Designing a minibinder against SsrA-binding protein

The target was SsrA-binding protein from Candidatus Nardonella dryophthoridicola, a partner of tmRNA in rescuing stalled bacterial ribosomes. The site spanned strands, loops and helical surface, mixing hydrophobic side chains with several lysines. All structures and binding outcomes here were computed, not measured.

Target sequence: MNKLYSKLIKNKNILYNYSIKYKIECGIVLKPWEVKSFVSGNINIKNSYIVVINKEIFLRNSIFNPINNNFLFVKNDDLTRDRKLLLRKNEIFKIYNDIKISNMVGIILSIYFKNKFIKVNLGISKGKKKVDIRNKIKERDWNIKKNRIYKSNKID

Starting binder, 86 residues: DDDDDEAAAAALEAEIDELERQINALVGGMAFYVEKEEGGGYVYYYDENDPDDDSPIRKRFDPETAEEIASLLEAYVLALIALYEQ

A model of the two together, with the target as the first chain:
Amino acid sequence: MNKLYSKLIKNKNILYNYSIKYKIECGIVLKPWEVKSFVSGNINIKNSYIVVINKEIFLRNSIFNPINNNFLFVKNDDLTRDRKLLLRKNEIFKIYNDIKISNMVGIILSIYFKNKFIKVNLGISKGKKKVDIRNKIKERDWNIKKNRIYKSNKID
Amino acid sequence: DDDDDEAAAAALEAEIDELERQINALVGGMAFYVEKEEGGGYVYYYDENDPDDDSPIRKRFDPETAEEIASLLEAYVLALIALYEQ
């Protein structure tokens, strides 16, 4: 992967629950105060997902927290508003078919500043696997415990 | 030292304010994305006179103006990153 990102926020541990069929890079519609929230790292994309409304693609349940004096003018509902994603027409058609017809799930992998704009990397997946979820939770808990032991035993 | 850091932050804030002004003067709102294509580009922005509208305006500009807006937006975001990134 080319490391030309000036600001990158990843959706941590998302691949633990999903097998990504394909990825698409797209733009995102942000208000001026939301841009400031992004560059300061005051966003939460952990539980966000893709919805299709009237053949447009939106990022739902992303949280942008206002910074500085912006919190005086931002309504609570605006923190989690649906945010439109900017894609080419052929990409919208493909995602629409996969989500609405093939019952696939769209998730956000990362949001970053690249090539002059704030962009989003989307992952399209067939959904979570019930068996894999239980096993992955056990492995995650074990890995967290191992990492804490490793850190407490001092560093390589 | 502390005085130099305060002057640098003030300079970045002044640059950010000036970039916002220049973008608004060209677009009629605060742009956040430019979609380039042959023969011009589409700029996405919010109307400064209707700040509660969640639907951005999409407006076509000629190639030179679209590139100028894109360059100003890049400078604006980079200045914000410099001001807030640690």
């Amino acid at each position: 992967m080319n490391k030309l990102y000036s600001k990158l926020i990843k959706n941590k541990n998302i691949l633990y629950n999903y097998s990504i069929k394909y990825k698409i890079e797209c733009g995102i519609v942000l208000k001026p105060w939301e841009v400031k929230s992004f560059v300061s790292g005051n966003i939460n994309i952990k539980n966000s997902y893709i919805v299709v409304i009237n053949k447009e693609i939106f990022l739902r349940n992303s949280i942008f927290n206002p910074i500085n004096n912006n919190f005086l003018f931002v309504k609570n509902d605006d923190l989690t508003r649906d945010r439109k994603l900017l894609l080419r027409k052929n990409e919208i058609f493909k995602i629409y078919n996969d989500i609405k017809i093939s019952n696939m799930v769209g998730i956000i992998l990362s949001i970053y500043f690249k090539n002059k704009f704030i962009k989003v990397n989307l992952g399209i997946s067939k959904g979570k696997k019930k068996v894999d979820i239980r096993n992955k939770i056990k492995e995650r808990d074990w890995n967290i415990k191992k990492n804490r032991i490793y850190k407490s035993n001092k560093i390589d | 030292d502390d005085d130099d850091d305060e002057a640098a932050a003030a300079a970045l804030e002044a640059e950010i304010d000036e970039l916002e002004r220049q973008i608004n003067a060209l677009v009629g709102g605060m742009a956040f994305y430019v979609e380039k294509e042959e023969g011009g580009g589409y700029v996405y922005y919010y109307d400064e006179n209707d700040p509660d509208d969640d639907s951005p305006i999409r407006k076509r500009f000629d190639p030179e103006t679209a590139e100028e807006i894109a360059s100003l937006l890049e400078a604006y975001v980079l200045a914000l990153i410099a001001l807030y990134e640690q």

The binder's strands and loops lay against target Val29 to Pro32, Leu86 and Phe117, while its second helix ran past target Lys116, Phe113 and Val39. Each variant was built on, and compared with, the best design so far, called the working design. Substitutions always refer to the binder.

1. Change: F32W and L80Q. Predicted hold on the target: looser. In the first strand, Trp32 traded the phenylalanine's contact with target Val29 for Leu30, Lys31, Pro32 and Val35. In the second helix, Gln80 kept the leucine's target neighbors, Lys36 and Val39. A polar amide may have suited that greasy spot poorly, though either substitution could have been responsible.

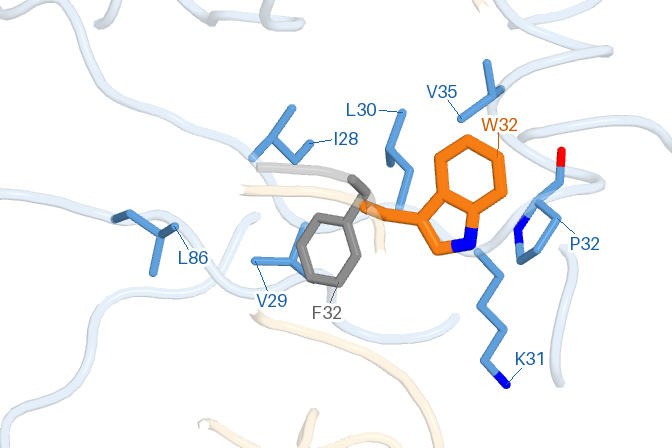
F32W near target Val29, Pro32 and Val35, with the old side chain gray, the new one orange and target residues blue. Only one of the repeated predictions is pictured each time, with dashes for its possible hydrogen bonds; the text follows the consensus of the predictions, so the two can differ.

2. Consider Y33F, V34N, D53Y and L80I, which together worsened predicted binding. Binder Tyr33 had reached target Gly27, Leu86 and Phe117, but Phe33 kept only Phe117, and its strand neighbor Asn34 left that ring for Leu86. Loop residue Tyr53 leaned more fully on target Lys31, and Ile80 kept the leucine's partners. Thinner coverage of the hydrophobic patch was a plausible cost.

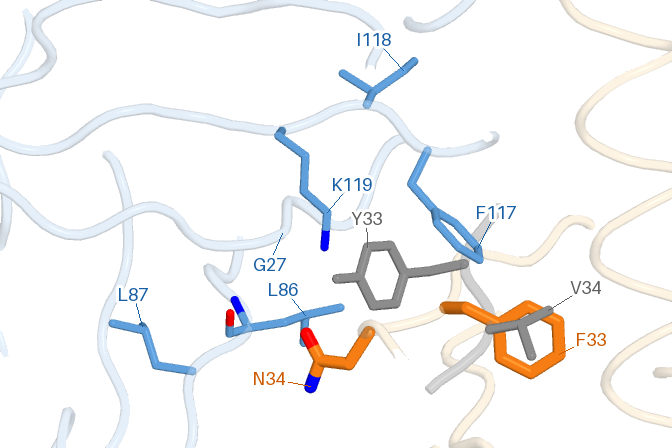
Y33F and V34N with target Gly27, Leu86 and Phe117.

3. With K36V and V77N, predicted binding was greatly diminished. Removing Lys36 from the binder's first strand relieved a like-charge approach to target Lys116. In the second helix, Asn77 still met target Phe113 and added a hydrogen bond to the Lys116 backbone. Both looked helpful on paper, but I suspect that burying an amide against an aromatic ring cost more than they returned.

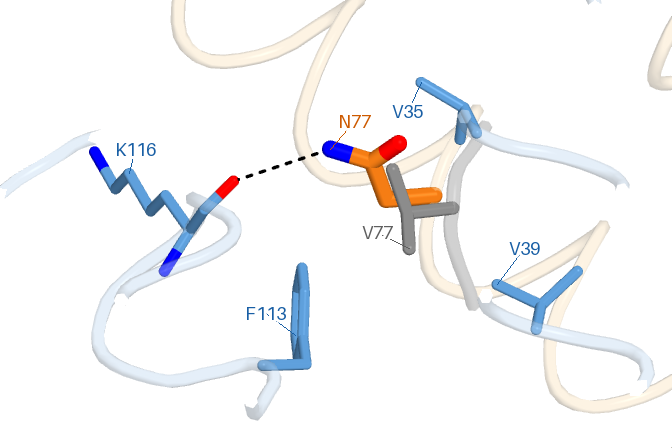
V77N with target Val39, Phe113 and Lys116.

4. Change: F32D and Y84W. Predicted hold: tighter, making this the working design. Asp32 touched target Leu30 as well as Val29, and binder Tyr46 gained a hydrogen bond to the Val29 backbone. Near the end of the second helix, Trp84 stayed on target Val39 and Ser40 but lost the tyrosine's contact with Ile67 and hydrogen bond to Asn68. The smaller residue at 32 may have let the neighboring surfaces settle together.

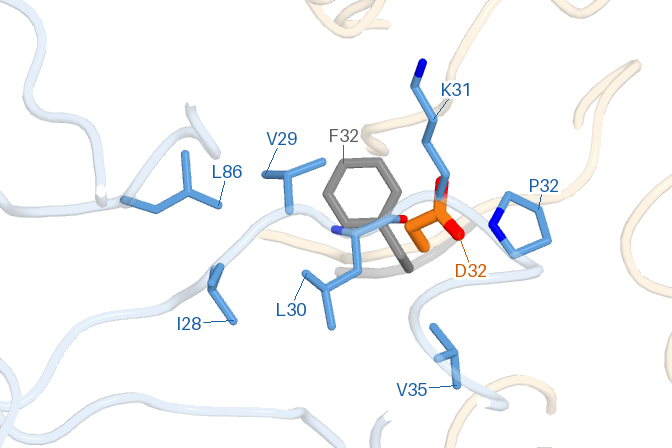
F32D with target Val29, Leu30 and Lys31.

5. Consider V34I and L78V, which made predicted binding much worse. Ile34 remained on target Phe117, and Val78 in the second helix remained on Phe113. Target Tyr5 even picked up contacts with binder Val78, Ile81 and Ala82. The contacts did not explain the drop, although valine is generally less comfortable in a helix than leucine.

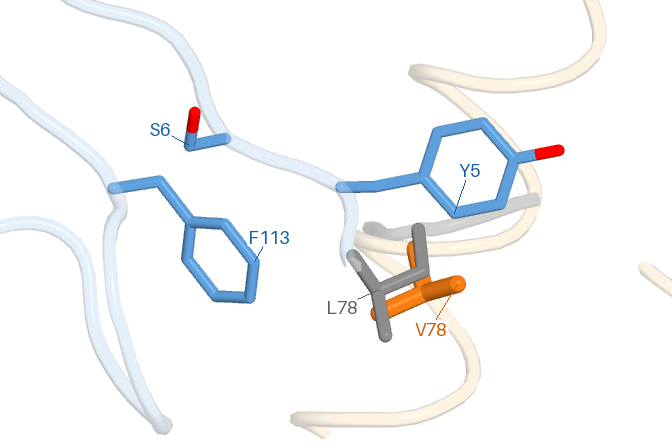
L78V with target Tyr5, Ser6 and Phe113.

6. With L73I and W84D, predicted binding was greatly enhanced, and both were carried forward. In the second helix, Leu73 had only grazed target Phe117, whereas Ile73 sat against it. Asp84 gave up target Ser40, kept Val39 and formed a salt bridge with Lys7, while binder Ile81 gained contacts with Lys7 and Phe113. Closer hydrophobic fit and a complementary charge could both have contributed.

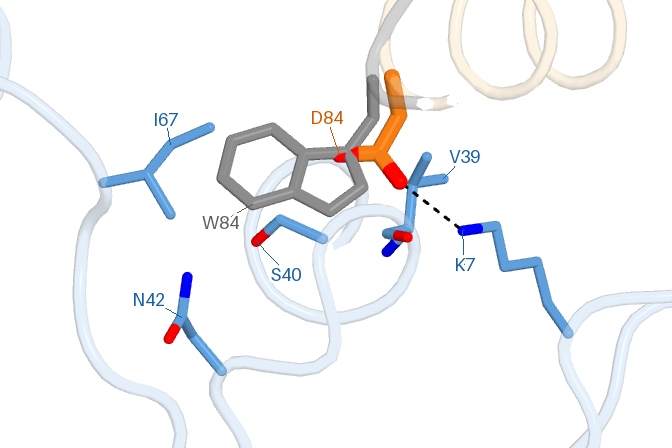
W84D with target Lys7, Val39 and Ser40.

7. Change: D54Q and Y76F. Predicted hold: much looser. Loop residue Asp54 had formed a salt bridge with target Lys31, despite lying near the like-charged Asp78. Gln54 lost that link and merely brushed target Arg81 and Asp82. Helix position 76 was marginal with either ring, but binder Ile81 slipped off target Phe113. Either lost contact may have mattered.

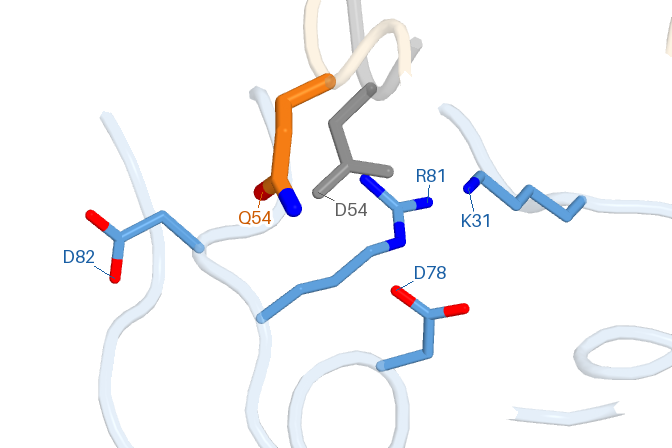
D54Q with target Lys31, Asp78, Arg81 and Asp82.

8. Consider Y46E, A70R, S71A and D84A, which sharply worsened predicted binding and left no reliable bound structure. Loop residue Tyr46 had covered target Val29 to Lys31 and hydrogen-bonded to the Val29 backbone and Arg81. In the second helix, Ala70 had nestled against target Phe117, Ser71 had skimmed Lys116, and Asp84 had paired with Lys7. With so much disturbed, no single cause could be assigned.

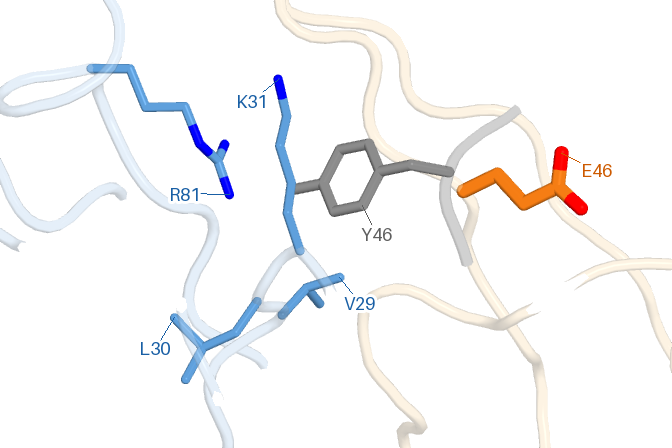
Y46E laid onto the earlier design's pose, with target Val29, Leu30, Lys31 and Arg81.

9. With L80M and I81V, predicted binding was greatly diminished. Met80 added target Val35 to the leucine's partners, Lys36 and Val39. Next along the helix, Ile81 had spanned target Lys7, Val39 and Phe113, but Val81 reached only Val39. The shorter side chain probably left that space underfilled.

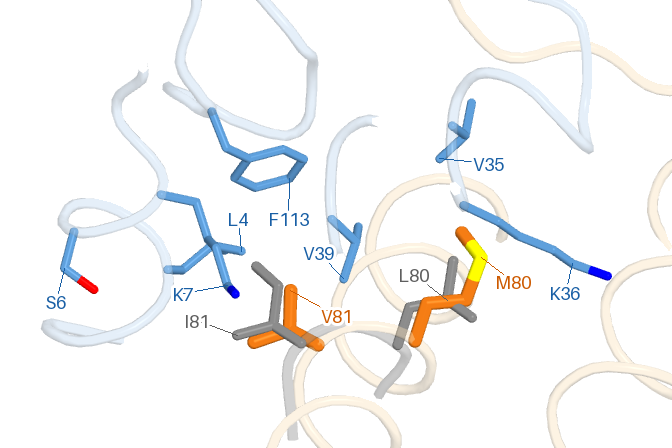
I81V and L80M with target Lys7, Val35, Lys36, Val39 and Phe113.

10. Change: D32W, E35G, D54N and I81V. Predicted hold: much looser. Asp32 had been hydrogen-bonding to the target Leu30 backbone and touching Val29, but Trp32 met only Pro32. Gly35 dropped faint strand contacts with target Leu86 and Leu87, Asn54 lost the salt bridge to Lys31, and Val81 touched Leu4 and Val39 instead of reaching Lys7 and Phe113. The whole binder shifted, pulling its Ala70 and Ile73 off target Phe117 and its Leu78 off Phe113.

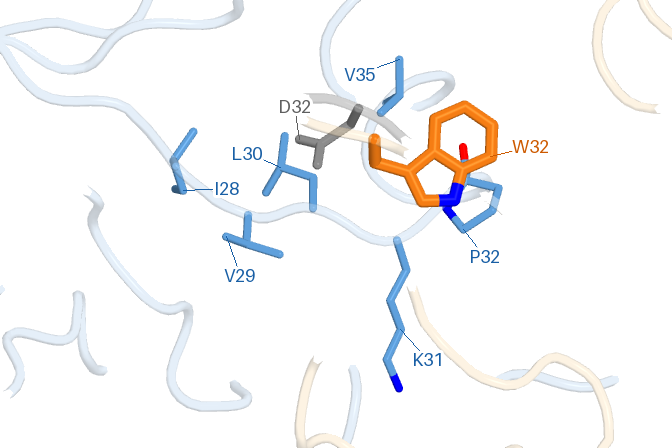
D32W with target Val29, Leu30 and Pro32.

11. Consider M30I, D54N, R60W and V77I, which improved predicted binding and gave the next working design. Ile77 kept target Phe113 and also reached Ile118, plausibly filling the hydrophobic space better. This time Asn54 hydrogen-bonded to target Lys31 and rested on Arg81, and the backbone of binder Pro51 also bonded to Lys31. Loop residue Ile30 stayed on target Pro32, while third-strand position 60 made no lasting target contact before or after. The credit belonged to the set as a whole.

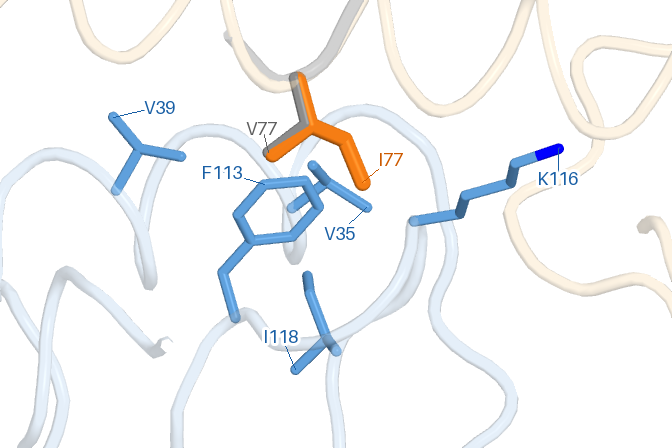
V77I with target Phe113 and Ile118.

12. With N54H and I81M, predicted binding was roughly preserved, and the working design stayed. Met81 kept the isoleucine's partners and added target Tyr5. His54 lost the hydrogen bond to target Lys31, and binder Tyr46 and Pro51 lost their backbone-mediated bonds, but binder Asp53 formed a salt bridge to Lys31. Gains and losses may have cancelled.

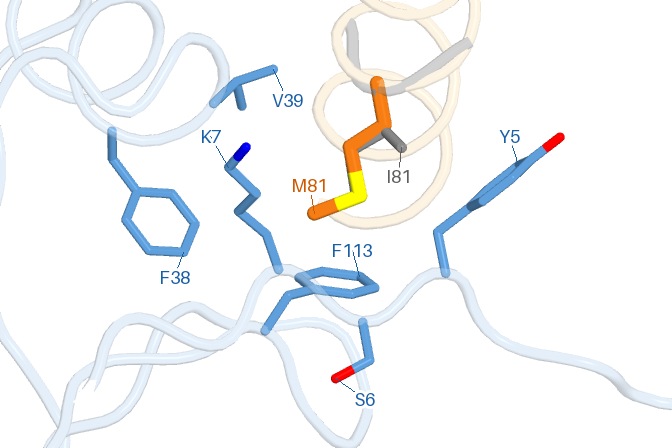
I81M with target Tyr5, Lys7, Val39 and Phe113.

13. Change: N54D and I77E. Predicted hold: much looser, with no trustworthy placement of the binder. Asp54 had been tolerated in earlier working designs, so suspicion fell on Glu77. It would have put a charge where isoleucine had lain against target Phe113 and Ile118, and burying a carboxylate is expensive.

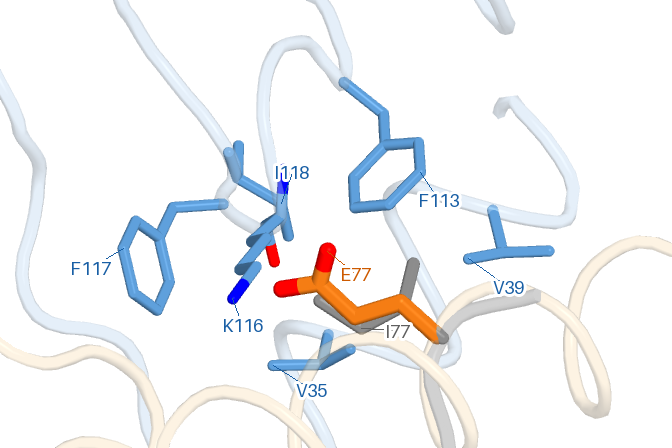
I77E laid onto the earlier design's pose, with target Phe113 and Ile118.

14. Consider D32M and V34F, which worsened predicted binding. Met32 moved to target Pro32 and Val35, giving up Val29 and the hydrogen bond to the Leu30 backbone. Phe34 still touched target Phe117, but the binder's loop lost its links from Pro51 to target Lys31 and from Asp52 to Lys75. The extra bulk on the strand may have displaced that loop.

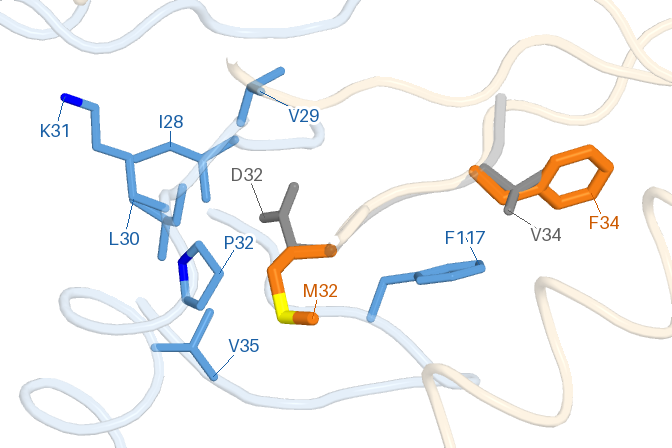
D32M and V34F with target Leu30, Pro32, Val35 and Phe117.

15. With I30L and V34F, predicted binding was greatly diminished. Leu30 kept the contact with target Pro32, but Phe34 only grazed Phe117. Binder Asp32, Tyr46 and Pro51 lost their hydrogen bonds to target Leu30, Val29 and Lys31, respectively. Together with the previous variant, this suggested that a ring at 34 was too large.

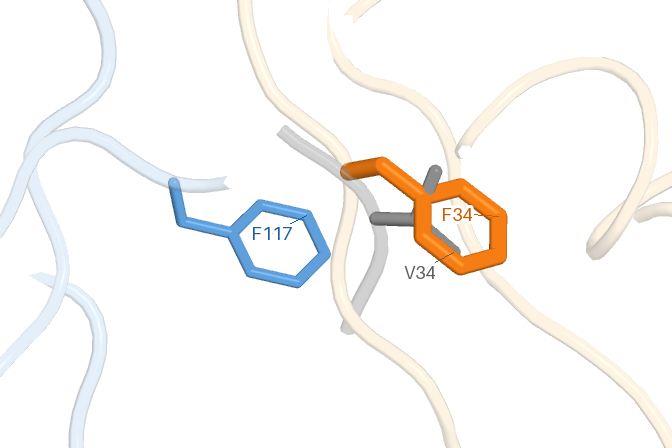
V34F with target Phe117.

16. Change: Y46S and D84L. Predicted hold: much looser, and the complex could not be modelled with confidence. Serine was presumably too short to replace the tyrosine's reach across target Val29 to Lys31 and Arg81, and leucine could not form a salt bridge with target Lys7. As in variant 8, positions 46 and 84 changed together, so their effects were inseparable.

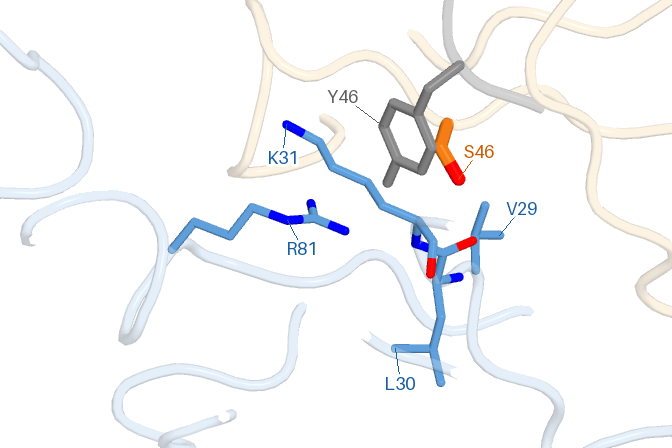
Y46S laid onto the earlier design's pose, with target Val29, Leu30, Lys31 and Arg81.

17. Consider I73L and E74Q, which made predicted binding much worse. Leu73 still touched target Phe117. Its helix neighbor Gln74 stayed against target Lys116 and added a hydrogen bond to the Asn115 backbone. Binder Tyr33 gained a hydrogen bond to target Lys119, while binder Pro56 left Lys84. These contacts offered no clear explanation, though losing a negative charge beside Lys116 or isoleucine's particular shape could have hurt.

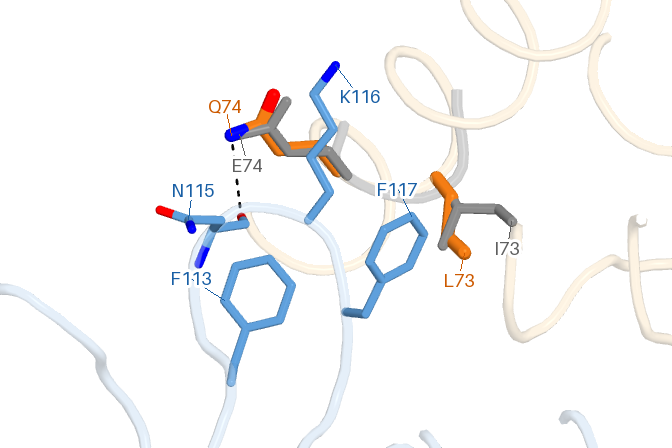
E74Q and I73L with target Asn115, Lys116 and Phe117.

The best design overall was variant 11, which combined M30I, F32D, D54N, R60W, L73I, V77I and Y84D. It was predicted to bind far better than the start, with a confidently modelled interface.

Final binder: DDDDDEAAAAALEAEIDELERQINALVGGIADYVEKEEGGGYVYYYDENDPDDNSPIRKWFDPETAEEIASLIEAYILALIALDEQ

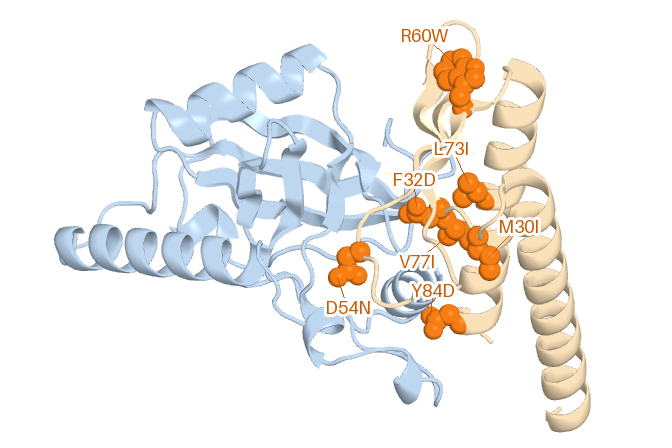
The final complex, with the target pale blue, the binder pale orange and side chains that differ from the start as orange spheres.

Since substitutions always came in groups, the preferences at individual positions were inferences. The predictions favored a closely fitted hydrophobic face on the binder's second helix: Ala70 and Ile73 against target Phe117, Ile77 against Phe113 and Ile118, Leu78 against Phe113, Leu80 against Lys36 and Val39, and isoleucine or perhaps methionine at 81 to span Lys7, Val39 and Phe113. On the first strand, they favored Tyr33 across target Leu86 and Phe117, a compact Val34, and a small Asp32 able to bond to the target backbone.

Around that core, the favored design kept binder Tyr46 over target Val29 to Lys31 and Arg81, a polar loop partner for target Lys31, and acidic residues beside target lysines, notably Asp84 at Lys7 and Glu67 and Glu74 at Lys116. The predictions argued against polar or charged residues at binder position 77, valine at 81, larger side chains at 32 and 34, and giving up Tyr46 and Asp84 together. Added contacts alone were a poor guide, as several variants gained them and were still predicted to bind less well.